# Reshaping a minibinder for a Hufsiella ginkgonis HPF/RaiA protein

The target is an HPF/RaiA family ribosome-associated protein from Hufsiella ginkgonis.

Target sequence: MQILSNTDKNIPGNERFHAYLEEKLTTSLHRFSNRITRVEAHLGDENGQRNSDDDKRCLLEAHLVGHQPVVVTAHAAEVEQSINAAIAKLKAALDTVVGKLTDHYR

Starting binder: SEEEARRRRELLERYAREFARKLGITSYRLIRLSDDRLVLEDEDDDAYAVSVDYDPDSGVYDIKLRPSIGEVLLRRTVPD

Folding the sequences together gives this model.
């Protein structure tokens, strides 16, 4: 599966961070790897626009074989926490979708 | 083209706001993914994918909103 990432101006993105994110998403989503063509990650900072310290946003868009993309968002105080929360939401959504599309058996 | 890209971005934002009104969502944010895709996130952090497609044969833009999982909930077609 292909991993793409995008950060807004308030979250520094560099080659090391992109490599970290690629490894984390590939490892975390391994059991869906035959269903996912690519995952796009969009990381942002809300700059205190929320009613809590959960200013970091992670948006994941998973592009699937034979299904419309799945999109989730999560918010947390730190970037890594927002990524972990978004991955958890994405796995739950993919379990629902893949459970309905389990036709690759046999 | 740059002008087509700008048109798509304008349509996305305009109709995402209209879709929010039709769904009764009064507090939301728009998160741009590309020139032809954005996400509408409501106050409960639920995400809706909004997309625009252009059909050159019919000359219309087709703007759709769908939930994270499920079928299109709202749709608009707009001539070029």

Every structure and outcome here is a computational prediction rather than a measurement.

## The binder's strands and the target's sheet

Trial 1 puts serine in place of the binder's Arg37 and glycine in place of Asp45. Arg37 forms salt bridges with target Glu40 and Glu61; Asp45 pairs with target Arg50 and hydrogen-bonds to Thr73 through its backbone. Predicted binding is worse than that of the parent, the best design so far. Ser37 finds no lasting partner and Gly45 only grazes the target, so lost charge pairing may be responsible.

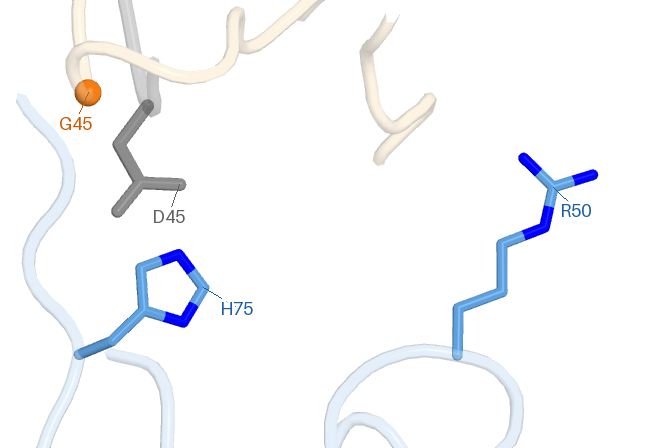
Glycine in place of Asp45 near target Arg50 and His75, with the old side chain gray, the new residue orange and the target blue. In every panel, a dashed line is a polar contact in that particular model; the description keeps to bonds found in a majority of the models.

Trial 2 has threonine in place of Arg37, serine in place of Asp45 and aspartate in place of Arg66, which rests against target Gln68. Predicted affinity falls sharply, and the binder has no reliable placement. Removing the same salt bridges probably contributes.

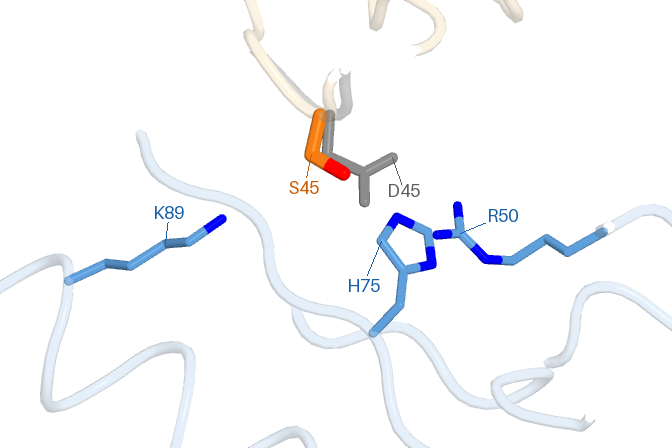
Serine in place of Asp45, overlaid on the parent's pose, with target Arg50, His75 and Lys89.

Trial 3 puts phenylalanine in place of Arg29, asparagine in place of Leu33 and glycine in place of Ser68. These respectively pair with target Glu46, cover His42 and Leu59, and hydrogen-bond to Val71's backbone. The set is predicted to reduce affinity. Phe29 lies against the target's Glu46 loop and Gly68 still bonds to Val71. Asn33 gains a hydrogen bond to Glu61 but leaves Leu59, perhaps a poor trade for hydrophobic packing.

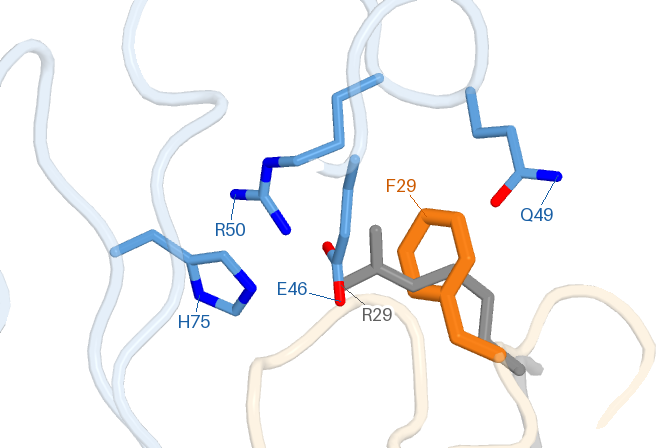
Phenylalanine in place of Arg29, with target Glu46, Gln49 and Arg50.

Trial 4 combines tyrosine in place of Arg29, aspartate in place of Glu41 and glutamate in place of Asp45. The binder's Glu41 both packs against and hydrogen-bonds to target Thr73 and His75. Modelled binding is weaker than the parent's. Tyr29 bonds to target Arg50, but the shorter Asp41 loses the His75 packing and Glu45 merely brushes Lys89, which may outweigh that gain.

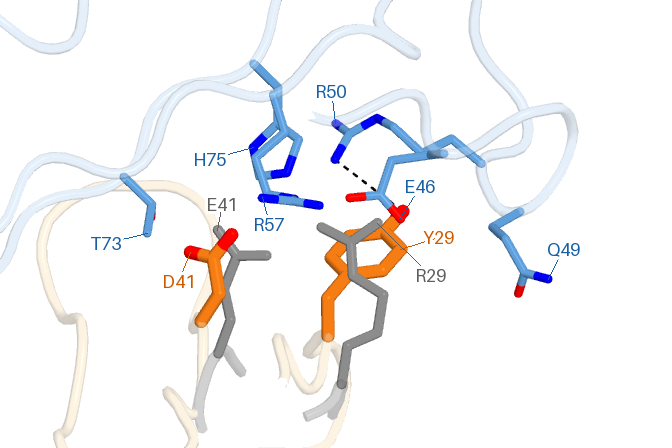
Aspartate in place of Glu41 and tyrosine in place of Arg29, with target Arg50, Thr73 and His75.

Trial 5 puts tyrosine in place of both Arg29 and Glu41, and histidine in place of Arg66, altering contacts with target Glu46, Thr73, His75 and Gln68. This binder is predicted to underperform the parent badly, with no trustworthy pose. A ring at 41 may be unable to reproduce the carboxylate's hydrogen bonds.

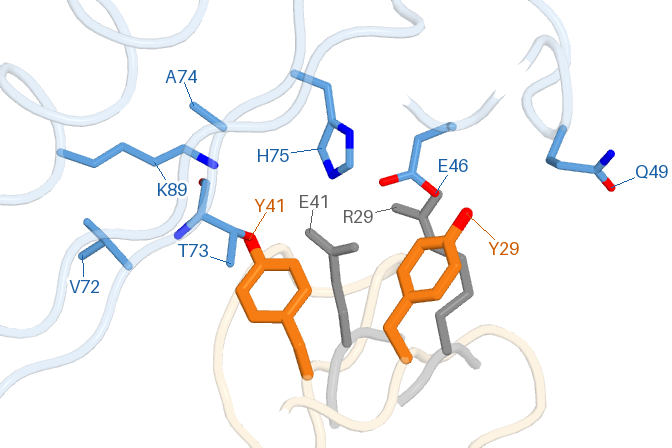
Tyrosine in place of Arg29 and Glu41, overlaid on the parent's pose, with target Glu46, Thr73 and His75.

Trial 6 has proline in place of Ile31, glutamine in place of Arg37 and aspartate in place of Glu41. Ile31, on the binder's first strand, leans on target Arg57 and Leu59. Computed binding is far worse than the parent's, and the docking is uncertain. Proline lacks the backbone NH used in strand pairing and could distort the sheet, though the other substitutions are also suspect.

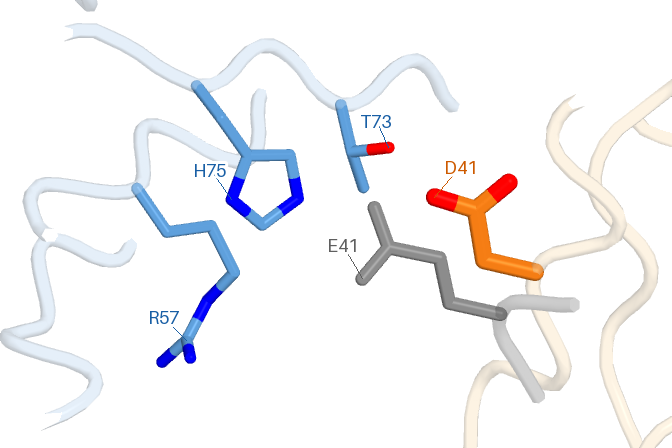
Aspartate in place of Glu41, overlaid on the parent's pose, with target Arg57, Thr73 and His75.

Trial 7 puts asparagine in place of Leu33 and glutamine in place of Arg37, the partners of target His42 and Leu59 and of Glu40 and Glu61. Predicted affinity drops steeply, with no dependable pose. Neutral amides presumably replace neither the hydrophobic cover nor the positive charge.

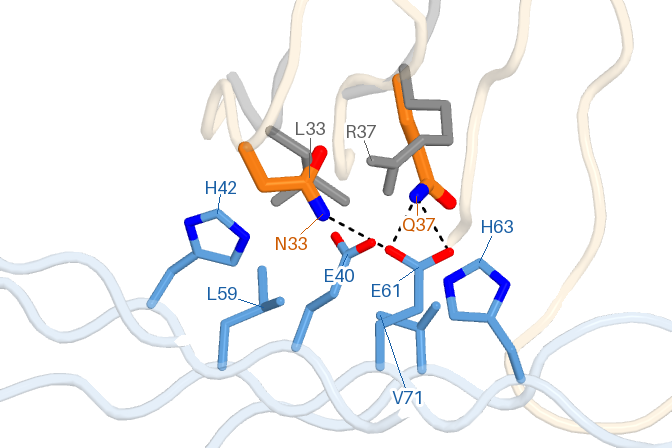
Asparagine in place of Leu33 and glutamine in place of Arg37, with target Glu40, His42, Leu59 and Glu61.

Trial 8 brings threonine in place of Glu41, glutamate in place of Asp45 and threonine in place of Arg66, whose partners include target His75, Arg50 and Gln68. The combination is predicted to reduce affinity. Glu45 now bonds to target His75 and pairs with Lys89, but Thr41 reaches only Thr73 and Thr66 scarcely meets Gln68. The new contacts apparently fail to cover the losses.

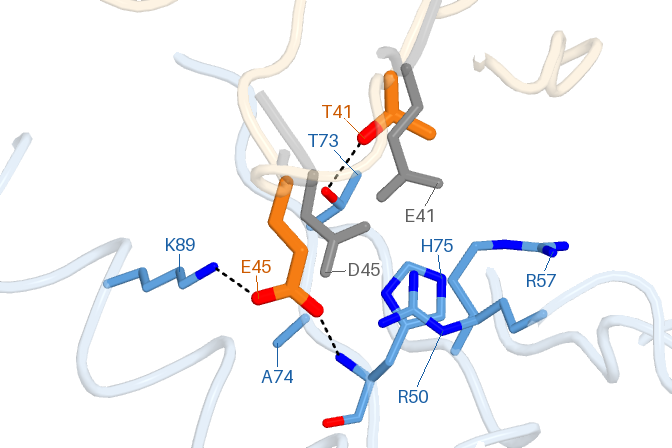
Glutamate in place of Asp45 and threonine in place of Glu41, with target Thr73, His75 and Lys89.

## The target's charged loop and helix

Trial 9 puts serine in place of Arg29 and alanine in place of Val39. Arg29 pairs with target Glu46 but sits near the like-charged Arg50; Val39 rests on Leu59. Modelled binding is stronger than the parent's, and both substitutions carry forward. Ser29 makes no persistent contact, and Ala39 just skims target Leu59 and Val71. Relief of repulsion is plausible, but the contacts alone do not explain the gain.

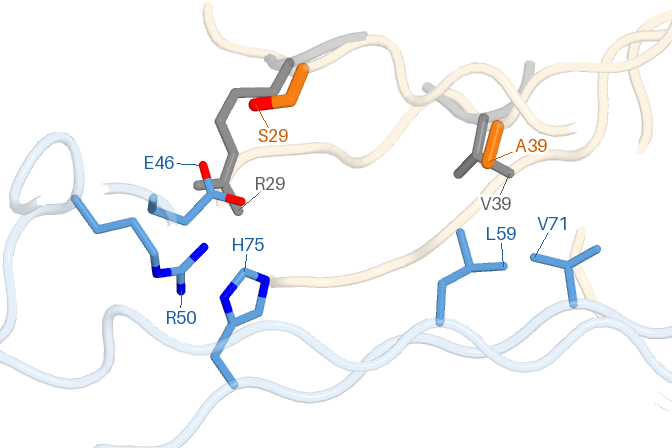
Serine in place of Arg29 and alanine in place of Val39, with target Glu46, Arg50 and Leu59.

Trial 10 has glutamate in place of the uninvolved Ser29, glycine in place of Asp45, still paired with target Arg50, and valine in place of Ile69. That binder loop residue sits on Ala93, Thr96 and Val97 of the target's helix. The variant is predicted to outbind the parent and replaces it. Glu29 forms a salt bridge with target Arg57, a possible source of the gain despite nearby Glu46. Val69 keeps the helix contacts, and Gly45 the backbone bond to Thr73. Glycine's acceptability here suggests that losing Arg37 mattered more in trial 1.

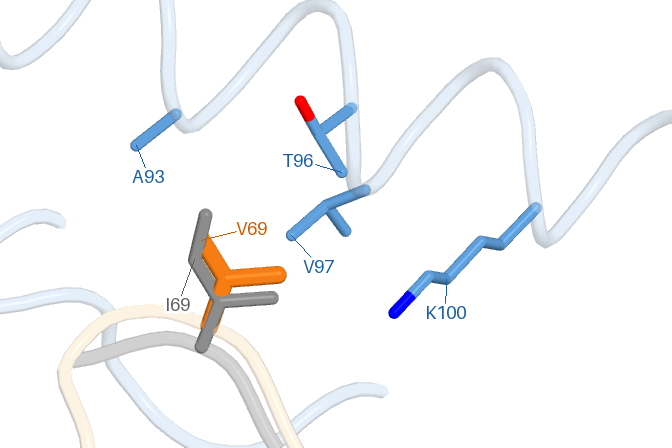
Valine in place of Ile69, with target Ala93, Thr96 and Val97.

Trial 11 puts tyrosine in place of both Glu29 and Glu41, and leucine in place of Arg32, which only grazes target His42. In this parent the glutamates pair with target Arg57 and Arg50, respectively. Predicted binding is far worse, with no credible pose. Stripping both acids from beside these arginines is a likely cause.

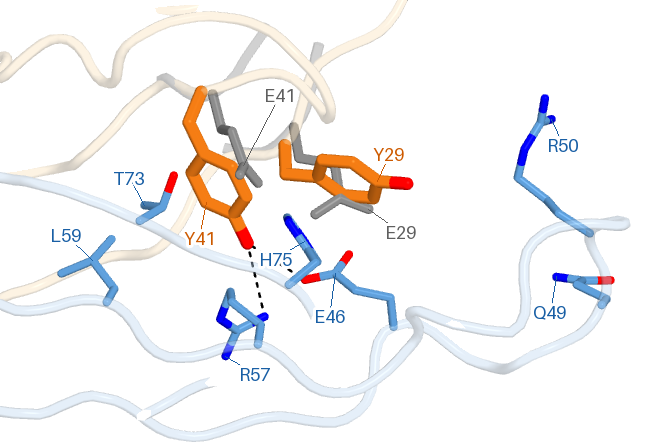
Tyrosine in place of Glu41 and Glu29, with target Arg50, Arg57, Thr73 and His75.

## The Gln68 loop and neighboring surfaces

Trial 12 introduces arginine in place of Glu3, isoleucine in place of Leu65 and tyrosine in place of Arg66. Only Arg66 has a steady target contact, with Gln68. Predicted affinity rises, and this becomes the parent. Tyr66 lies against target Gln68 and Pro69, and the binder's Gly70 gains a backbone hydrogen bond to Gln68. Aromatic rings pack well on proline, so tyrosine may be responsible, although Arg3 and Ile65, still without steady contacts, could act indirectly.

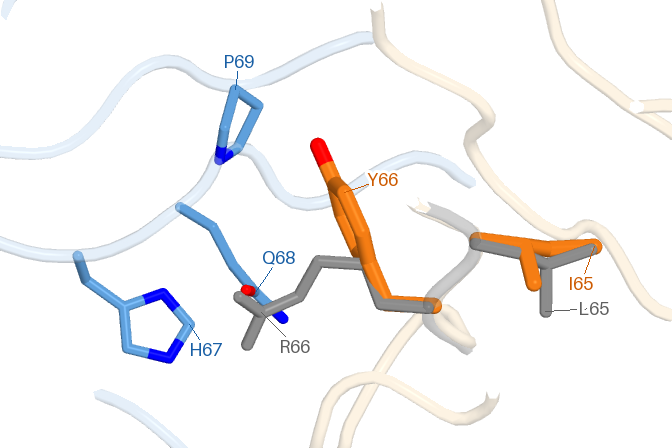
Tyrosine in place of Arg66 and isoleucine in place of Leu65, with target Gln68 and Pro69.

Trial 13 puts leucine in place of Ile31, glutamate in place of Asp53 and leucine in place of Gly70. Ile31 meets target Arg57 and Leu59, Gly70 bonds to Gln68, and Asp53 has no regular partner. The substitutions are predicted to reduce affinity greatly, leaving the pose unresolved. The binder's loop may need glycine's flexibility, or its strand may prefer the beta-branched isoleucine.

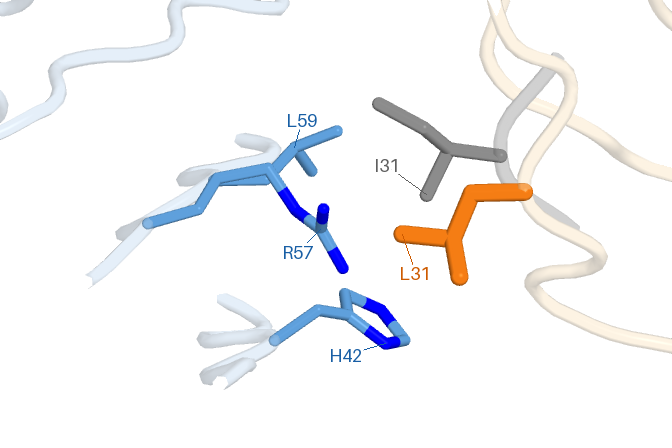
Leucine in place of Ile31, with target His42, Arg57 and Leu59.

Trial 14 has aspartate in place of the noncontacting Ser27, arginine in place of Glu29, the partner of target Arg57, and isoleucine in place of Val69 against the helix. Modelled binding is weaker than the parent's. Asp27 stays uninvolved and Ile69 misses target Val97. Arg29 regains the Glu46 salt bridge but sits near Arg50 and Arg57, consistent with positive charge being unwelcome here.

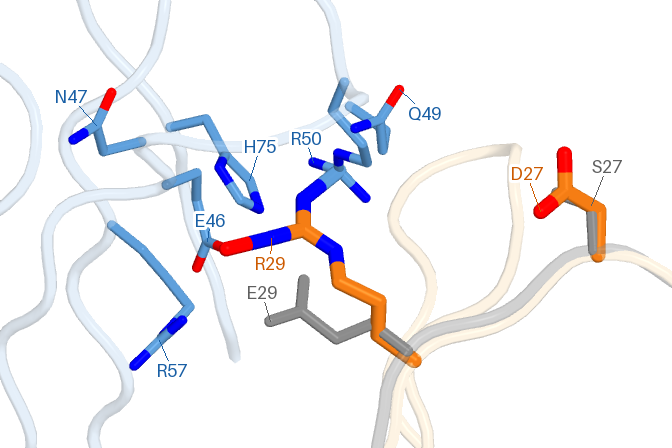
Arginine in place of Glu29 and aspartate in place of Ser27, with target Glu46, Arg50 and Arg57.

Trial 15 puts lysine in place of Arg37, arginine in place of Tyr66 and aspartate in place of Val69. The old residues engage the target's Glu40 and Glu61, its Gln68 loop and its helix, respectively. This binder is predicted to fall far short of the parent and has no convincing placement. Burying aspartate against a largely nonpolar patch is probably costly, so lysine cannot be judged separately.

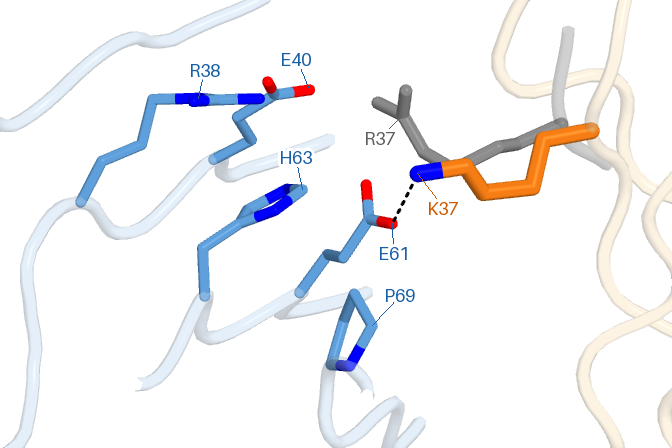
Lysine in place of Arg37, with target Arg38, Glu40, Glu61 and His63.

Trial 16 has glutamate in place of Leu33, glutamine in place of Asp42 and alanine in place of Gly45. Leu33 covers target His42 and Leu59, Asp42 brushes Arg50, and Gly45 bonds to Thr73. Computed binding is far worse than the parent's, and no pose is secure. Glu33 would likely bring an acid near target Glu61 while sacrificing hydrophobic packing.

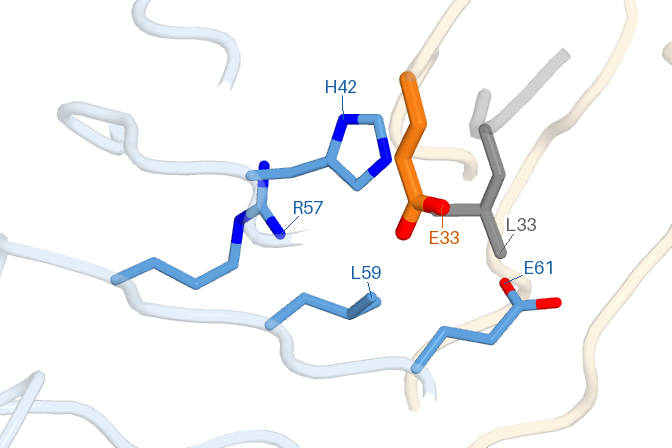
Glutamate in place of Leu33, with target His42, Leu59 and Glu61.

## What the target wants

The best design comes from trial 12 and carries the substitutions of trials 9 and 10. Its interface is confidently modelled, and its predicted binding is far better than the starting binder's.

Final binder: SEREARRRRELLERYAREFARKLGITSYELIRLSDDRLALEDEDGDAYAVSVDYDPDSGVYDIKIYPSVGEVLLRRTVPD

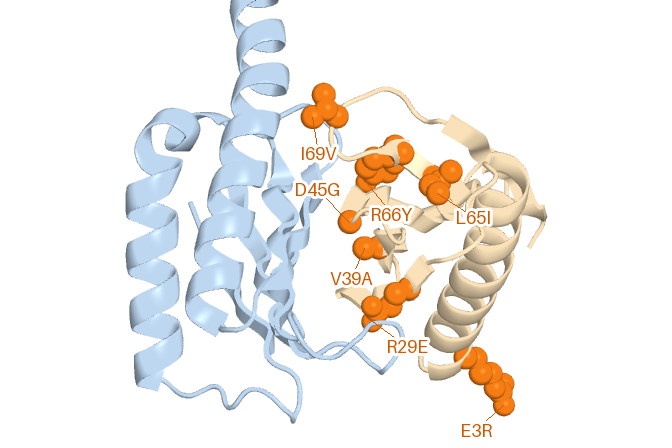
The final complex, with the target pale blue, the binder pale orange and side chains that differ from the start as orange spheres.

No substitution was tested alone, so individual preferences are inferences. Along the target's sheet, the predictions favor binder Arg37 against Glu40 and Glu61, and Glu41 against Thr73 and His75; every variant replacing either fares worse. They favor hydrophobic Ile31 and Leu33 over target Leu59, and an acid at binder position 29 facing Arg57. Alanine suffices at 39, and glycine at 45, where the backbone makes the contact.

Around the binder's loop, they favor Tyr66 on target Gln68 and Pro69, the hydrogen bonds of Ser68 and Gly70, and a compact hydrophobe such as Val69 on the target's helix. They argue against arginine or aromatics at 29, proline at 31, polar residues at 33, an acid at 69 and bulk at 70.